The target is Immunity protein 15 from Chryseobacterium.

Target sequence: MSENTLNNKLLLRYLGGLDENDLKFIEEKFDNLDIDFKHISYNGQITNSLTDFSLEAFYTLSLSSIFLRETIQHIGKNVVWESLKAIFIYTRDKLKNKEYNQITKDDIIKKPIKFGINAILDDNTSYNFELSGELSDELIDKSLDKMLEFLKEQKPNEKYEHTSYVRFSSKNEEWETESLQEYILKRRKNN

Starting minibinder sequence: SEREREKRRQVRQIYAGFRGLYKELERLELQRVNRIEDLRELLAKSKSKARSKDLQEQIDKTSDELDDVMEQIEQALEEEDRQVEEVLQ

Computed backbone of the complex, before any changes:
């Protein structure tokens, strides 16, 4: 499997819901910024096997370690970061009222689309930040800046560490961390 | 010392060799945990004994799959440690 955090600075992974015009809009926003932007669509995969997608943010923007290091050094003054935040809000607006509605072959439930940012600090360290699509533009903007402040304080690891699961609490206006192991243990103990 | 630097380089290469496997297993682990949570939500809303039984069976199956993934993680950690020990002697 690939060892690097990505050859490109920015990667958007998504399950669907963005058409060619949406992707063209996003690509044009980055053309003038000398940013290598890639996207991978999982559209057309068998959606009846929704379990492969229901455990991760439905739309995830992966940020490479090179991008993050450069962006963290210039918090608040980075044009590329402001463009990225605008793209995240654009994507949220296109998808916030959409849902996927099949968990099993026989069941239909409404499930709001989850939005994520996979922040890759280095080959051993990454965070999965999860945001509600119902947050205001202002709060999304604030949360994304707070994410950079959080990442600035993290130390590199010598070997791979499990990805931390980080959810934004609109009540506290703070990112709340839970390791994957803690998450799993809580769910297993509720048996 | 030069020998210590070479050993640290070899250890980093071992870690790099396992990195991709851990990332994939972690993804599978998270998928199973969240699927169990989704299935429990459906079970709590179920009004049919037949549907409830089917949902519980899917929870049990997914829980078994999660156990398998967690076992694979443990095995990978043990093998990684073995290879590192071999370098460090």
């Amino acid at each position: 499997m690939s060892e690097n955090t990505l050859n490109n600075k920015l990667l958007l992974r998504y399950l669907g819901g963005l058409d060619e015009n949406d992707l063209k809009f996003i690509e044009e926003k980055f053309d003038n910024l000398d940013i290598d932007f890639k996207h991978i669509s999982y559209n057309g995969q068998i959606t009846n096997s929704l379990t492969d997608f229901s455990l991760e943010a439905f739309y995830t923007l992966s940020l490479s370690s090179i991008f993050l290091r450069e962006t963290i050094q210039h918090i608040g003054k980075n044009v590329v970061w402001e463009s990225l935040k605008a793209i995240f809000i654009y994507t949220r607006d296109k998808l916030k009222n959409k849902e996927y509605n099949q968990i099993t072959k026989d069941d239909i439930i409404k499930k709001p689309i989850k939005f994520g940012i996979n922040a890759i600090l280095d080959d051993n360290t990454s965070y999965n930040f999860e945001l509600s699509g119902e947050l205001s533009d202002e709060l999304i903007d604030k949360s994304l800046d707070k994410m950079l402040e959080f990442l600035k304080e993290q130390k590199p690891n010598e070997k791979y560490e499990h990805t931390s699961y980080v959810r934004f609490s609109s009540k506290n206006e703070e990112w709340e961390t839970e390791s994957l192991q803690e998450y799993i243990l809580k769910r297993r103990k509720n048996n | 010392s030069e020998r210590e630097r070479e050993k640290r380089r070899q250890v980093r290469q071992i870690y790099a060799g396992f990195r991709g496997l851990y990332k994939e297993l972690e993804r599978l682990e998270l998928q199973r945990v969240n699927r169990i949570e989704d299935l429990r939500e459906l079970l709590a809303k179920s009004k049919s004994k037949a549907r409830s039984k089917d949902l519980q069976e899917q929870i049990d199956k997914t829980s078994d799959e999660l156990d398998d993934v967690m076992e694979q993680i443990e095995q990978a950690l043990e093998e990684e440690d073995r290879q590192v020990e071999e370098v460090l002697q």

Every structure and every effect on binding described here is predicted by computation, not measured.

The first step changes binder Tyr22 to Phe and Glu26 to Ile, and the variant is predicted to bind worse than the starting design, which remains the parent. In the parent's first helix, Tyr22 rests against target Tyr160, while Glu26 hydrogen-bonds to target Tyr160 and Thr163 and touches His162 and Leu180. The variant cannot be placed reliably. Losing the glutamate's hydrogen bonds is a plausible cause, but the two substitutions are not separated.

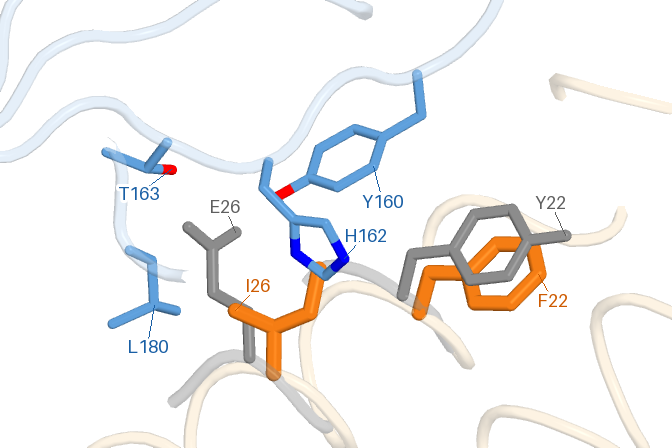
Tyr22 to Phe and Glu26 to Ile, overlaid on the parent's pose, with old side chains gray, new ones orange, and target Tyr160, His162, Thr163 and Leu180 blue. Only one of the repeated predictions is pictured each time, with dashes for its possible hydrogen bonds; only those that persist from model to model count as bonds in the text.

Changing binder Arg19 to His is inferior by the score. The arginine forms a salt bridge with target Asp123, hydrogen-bonds to its backbone and to Asn124, and lies against Tyr160. Histidine, shorter and mostly neutral, probably cannot span this polar site, and no dependable complex emerges.

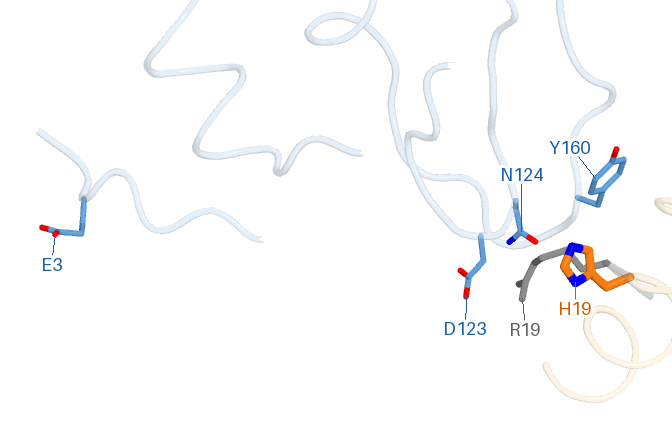
Arg19 to His, with target Asp123, Asn124 and Tyr160.

With binder Lys23 changed to Val, the design is predicted to bind worse. The lysine lies along target Tyr160, whereas the variant's placement is uncertain. A short, branched side chain may fail to reach the ring, and valine is also less suited to a helix.

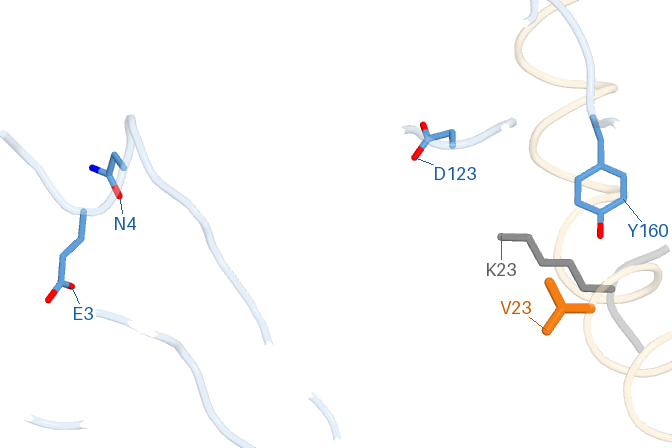
Lys23 to Val, near target Glu3, Asn4, Asp123 and Tyr160.

Binder Lys23 to Ser is likewise inferior by the score and gives no trustworthy pose. Serine offers little surface to target Tyr160, so both results suggest that side-chain length matters here.

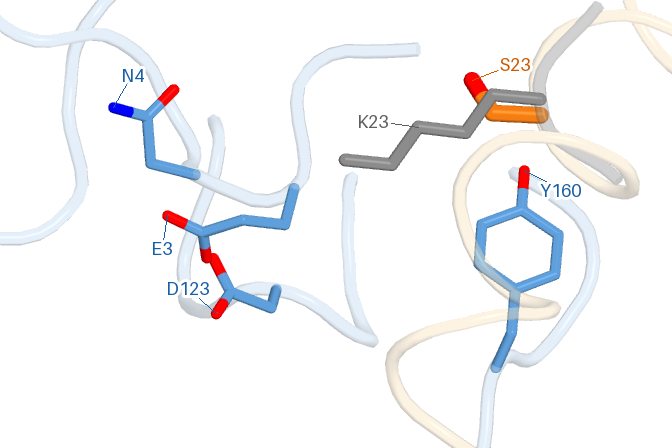
Lys23 to Ser, overlaid on the parent's pose near target Asp123 and Tyr160.

The next step combines binder Glu26 to Asp with Arg35 to Met, and the pair is superior by the score. Asp26 keeps the hydrogen bond to target Tyr160 and bonds to His162 in place of Thr163. Met35 retains the arginine's contact with target Thr51, gives up its bond to the Ile103 backbone and reaches Phe53, a suitable nonpolar partner. Either change could be responsible, and both are carried forward.

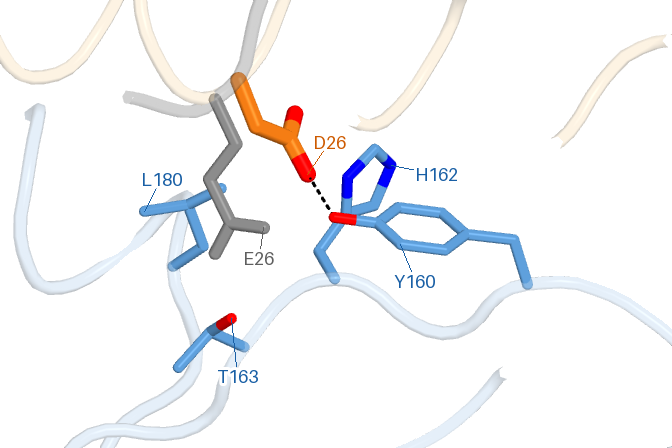
Glu26 to Asp, among target Tyr160, His162, Thr163 and Leu180.

On this new parent, binder Asp67 to Gln is predicted to bind far worse. The aspartate, in the second helix, forms a salt bridge with target Arg188. Neutral glutamine cannot supply the same attraction, which may be why the variant lacks a well-defined binding mode.

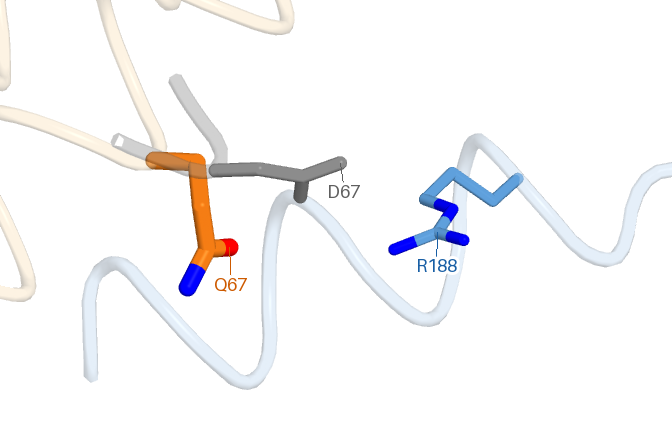
Asp67 to Gln, beside target Arg188.

The substitution of binder Asn34 to Asp is far inferior by the score. In the parent, the asparagine touches and hydrogen-bonds to target Glu56. The variant's arrangement is unresolved, but replacing a hydrogen-bond donor with a negative charge next to a glutamate would be expected to cause repulsion.

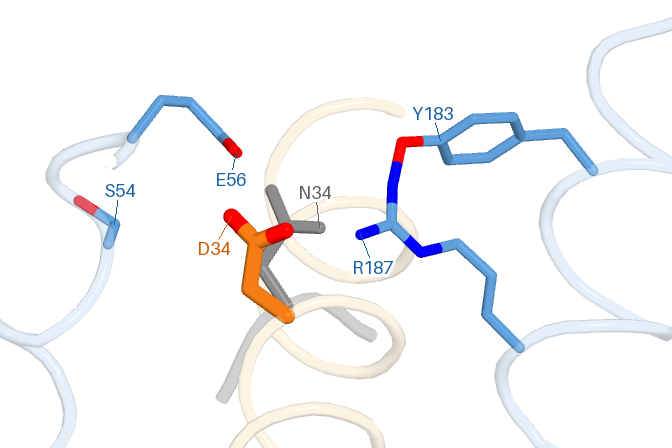
Asn34 to Asp, overlaid on the parent's pose with target Ser54, Glu56, Tyr183 and Arg187.

Binder Val33 to Leu is predicted to bind better and enters the parent. From the first helix, valine contacts target Ile184 and Arg187, and the longer leucine extends to Arg188 as well. Fuller coverage of this target helix apparently outweighs losses elsewhere: binder Leu30 leaves target Tyr165, and binder Arg40 loses contact with target Asn190 and its hydrogen bond to the Arg187 backbone.

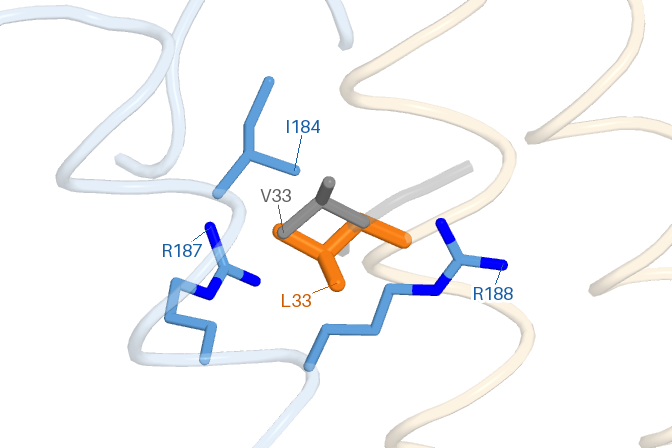
Val33 to Leu, with target Ile184, Arg187 and Arg188.

When binder Glu80 is changed to Lys, the result is far inferior by the score. The glutamate, in the second helix, only grazes target Lys159, yet the variant has no reliable placement. So light a contact explains little by itself, although repulsion between the lysines is a reasonable inference.

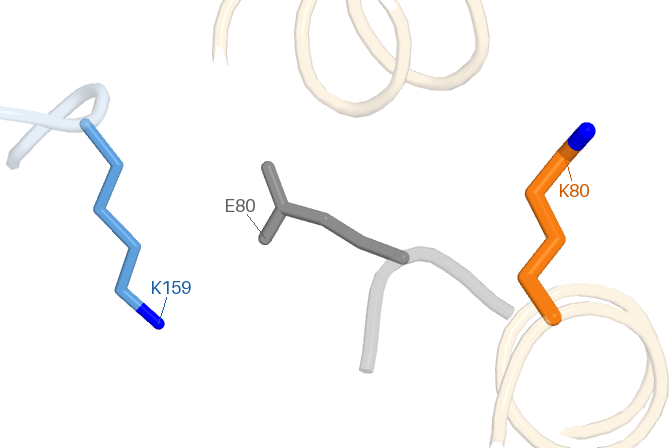
Glu80 to Lys, overlaid on the parent's pose beside target Lys159.

Binder Leu77 to Glu is superior by the score and is retained. Leucine has no consistent partner on the target, whereas glutamate hydrogen-bonds to target His162. Binder Asp81 also gains a salt bridge with target Lys159, so this stretch of the second helix seems to benefit from polar ties to the target loop.

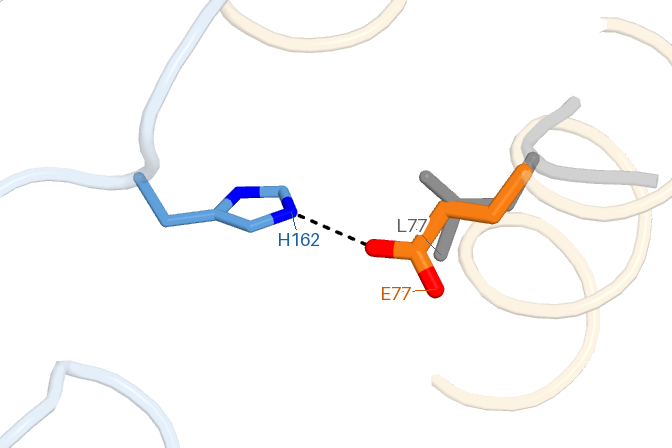
Leu77 to Glu, beside target His162.

A step from binder Asp26 to Asn yields a design predicted to bind far worse. The aspartate hydrogen-bonds to target Tyr160 and His162 and sits against Leu180, while the variant cannot be positioned with confidence. Because the side chains are nearly equal in size, the carboxylate's charge or its ability to accept hydrogen bonds is probably what matters.

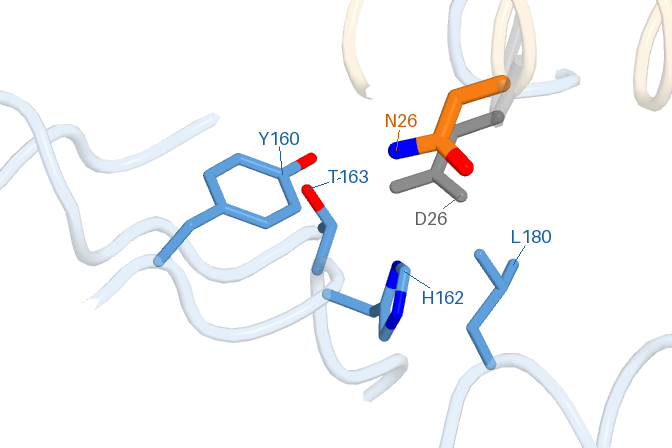
Asp26 to Asn, overlaid on the parent's pose with target Tyr160, His162, Thr163 and Leu180.

Changing binder Ile73 to Val is superior by the score, and this variant becomes the parent. Both side chains merely brush target His162. Elsewhere, binder Glu80 gains a salt bridge with target Lys159, and binder Leu30 loses contact with target Ile184. The local contacts do not explain the gain.

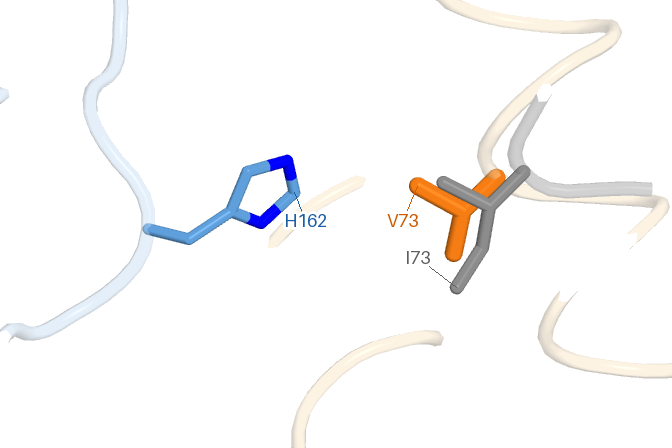
Ile73 to Val, near target His162.

Binder Leu33 to Tyr is predicted to bind worse. Tyrosine meets target Ile184, Arg187 and Arg188 just as leucine does. However, binder Asn34 and Glu37 lose their hydrogen bond and salt bridge, respectively, to target Arg187, and binder Leu30 parts from target Tyr183. The bulky ring may disturb its neighbours without reaching anything new.

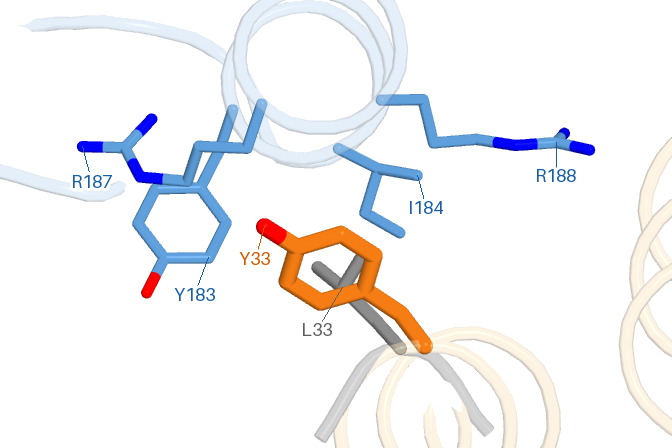
Leu33 to Tyr, with target Tyr183, Ile184, Arg187 and Arg188.

The variant with binder Glu29 changed to Ile is inferior by the score. Isoleucine keeps the contact with target Ile184 and adds Leu180. Binder Lys23 and Arg40 gain hydrogen bonds to the target backbone, and binder Leu33 reaches target Tyr183. Against this, binder Asp26 and Leu30 lose target Leu180, and binder Arg19 loses target Tyr160. The new packing may displace more useful contacts.

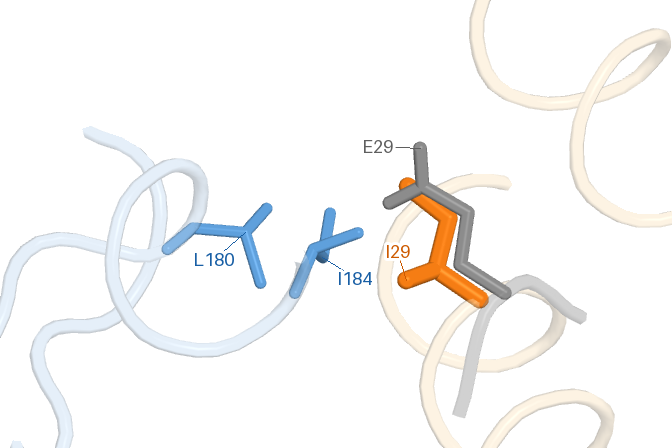
Glu29 to Ile, with target Leu180 and Ile184.

Binder Glu29 to Gln is predicted to bind about as well as the parent and is not adopted. Glutamine preserves the contact with target Ile184, suggesting that charge is dispensable here. The salt bridge from binder Glu80 to target Lys159 disappears without evident cost, which cautions against giving that bridge much weight alone.

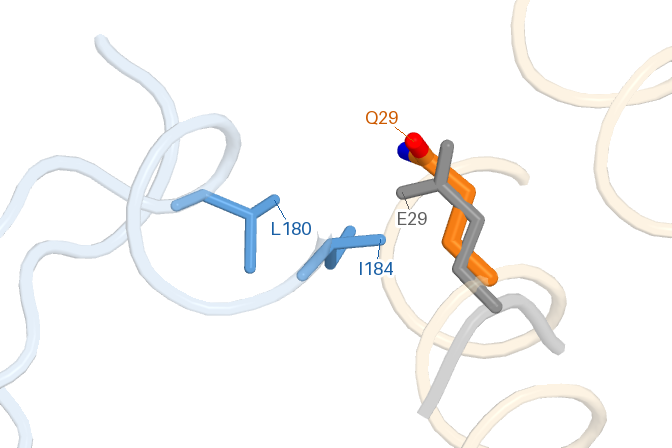
Glu29 to Gln, with target Leu180 and Ile184.

Changing binder Arg51 to Leu is far inferior by the score. The arginine, in the second helix, pairs with the charge of target Asp107, whereas leucine finds no lasting contact, and the binder shifts on the target. Binder Asp26, Leu30 and Leu33 pick up new packing, but Asp26 loses target Leu180 and its hydrogen bond to His162, which binder Tyr22 also leaves. The salt bridge thus appears to help hold the interface in register.

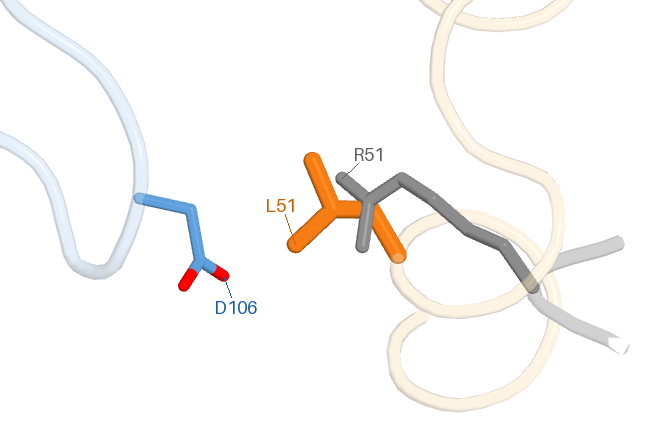
Arg51 to Leu, with the parent overlaid on the variant's pose near target Asp106.

Together, binder Lys23 to Met and Glu77 to His are about level with the parent by the score, and neither is kept. Methionine lies against target Tyr160 as lysine does, and histidine preserves the hydrogen bond to target His162. This fits a need for length at position 23 and a polar group at position 77, although opposing effects could cancel.

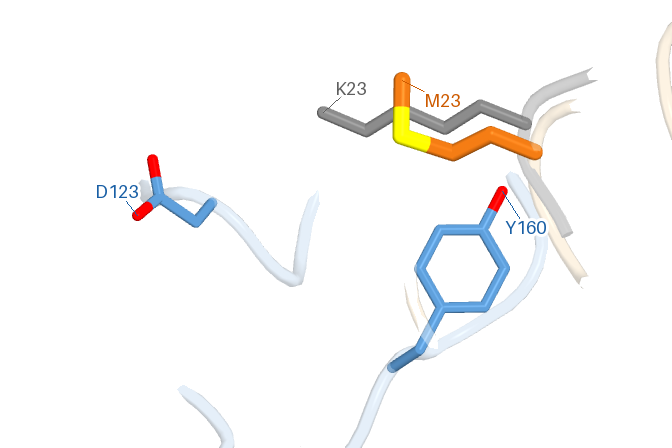
Lys23 to Met, with target Asp123 and Tyr160.

The best design overall carries Glu26 to Asp, Val33 to Leu, Arg35 to Met, Ile73 to Val and Leu77 to Glu. It is predicted to bind far better than the starting design, with a confidently modelled interface.

Final sequence: SEREREKRRQVRQIYAGFRGLYKELDRLELQRLNMIEDLRELLAKSKSKARSKDLQEQIDKTSDELDDVMEQVEQAEEEEDRQVEEVLQ

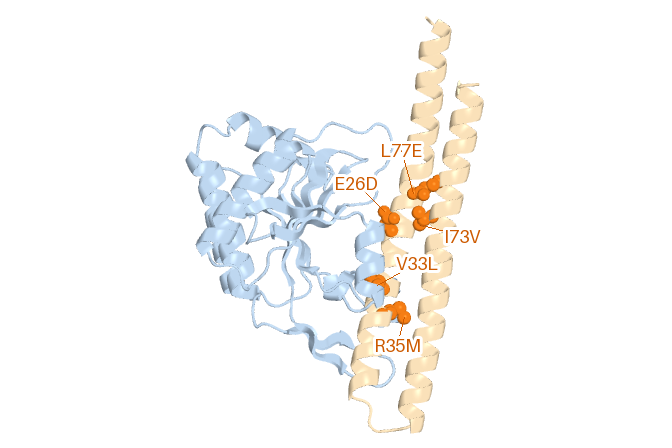
The final complex, with the target pale blue, the binder pale orange and side chains that differ from the start as orange spheres.

Against the target loop from Glu158 to His162, the predictions favor a carboxylate at binder position 26, where aspartate hydrogen-bonds to target Tyr160 and His162. Around it they favor arginine at binder position 19, a long side chain at 23 and a hydrogen-bonding residue at 77. Binder Tyr15 and Tyr22 supply aromatic packing, while acidic residues at 80 and 81 face target Lys159.

Along the target helix from Leu180 to Arg188, they favor a medium-sized aliphatic residue at binder position 33, glutamate or glutamine at 29, and asparagine over aspartate at 34. The preferred designs also keep complementary charges, with binder Asp67 opposite target Arg188 and, at a separate loop, binder Arg51 opposite target Asp107. The binder changes that the predictions disfavor are removing the charge at 26, 51 or 67, introducing a like charge at 34 or 80, using short side chains at 19 or 23, and placing isoleucine at 29 or tyrosine at 33.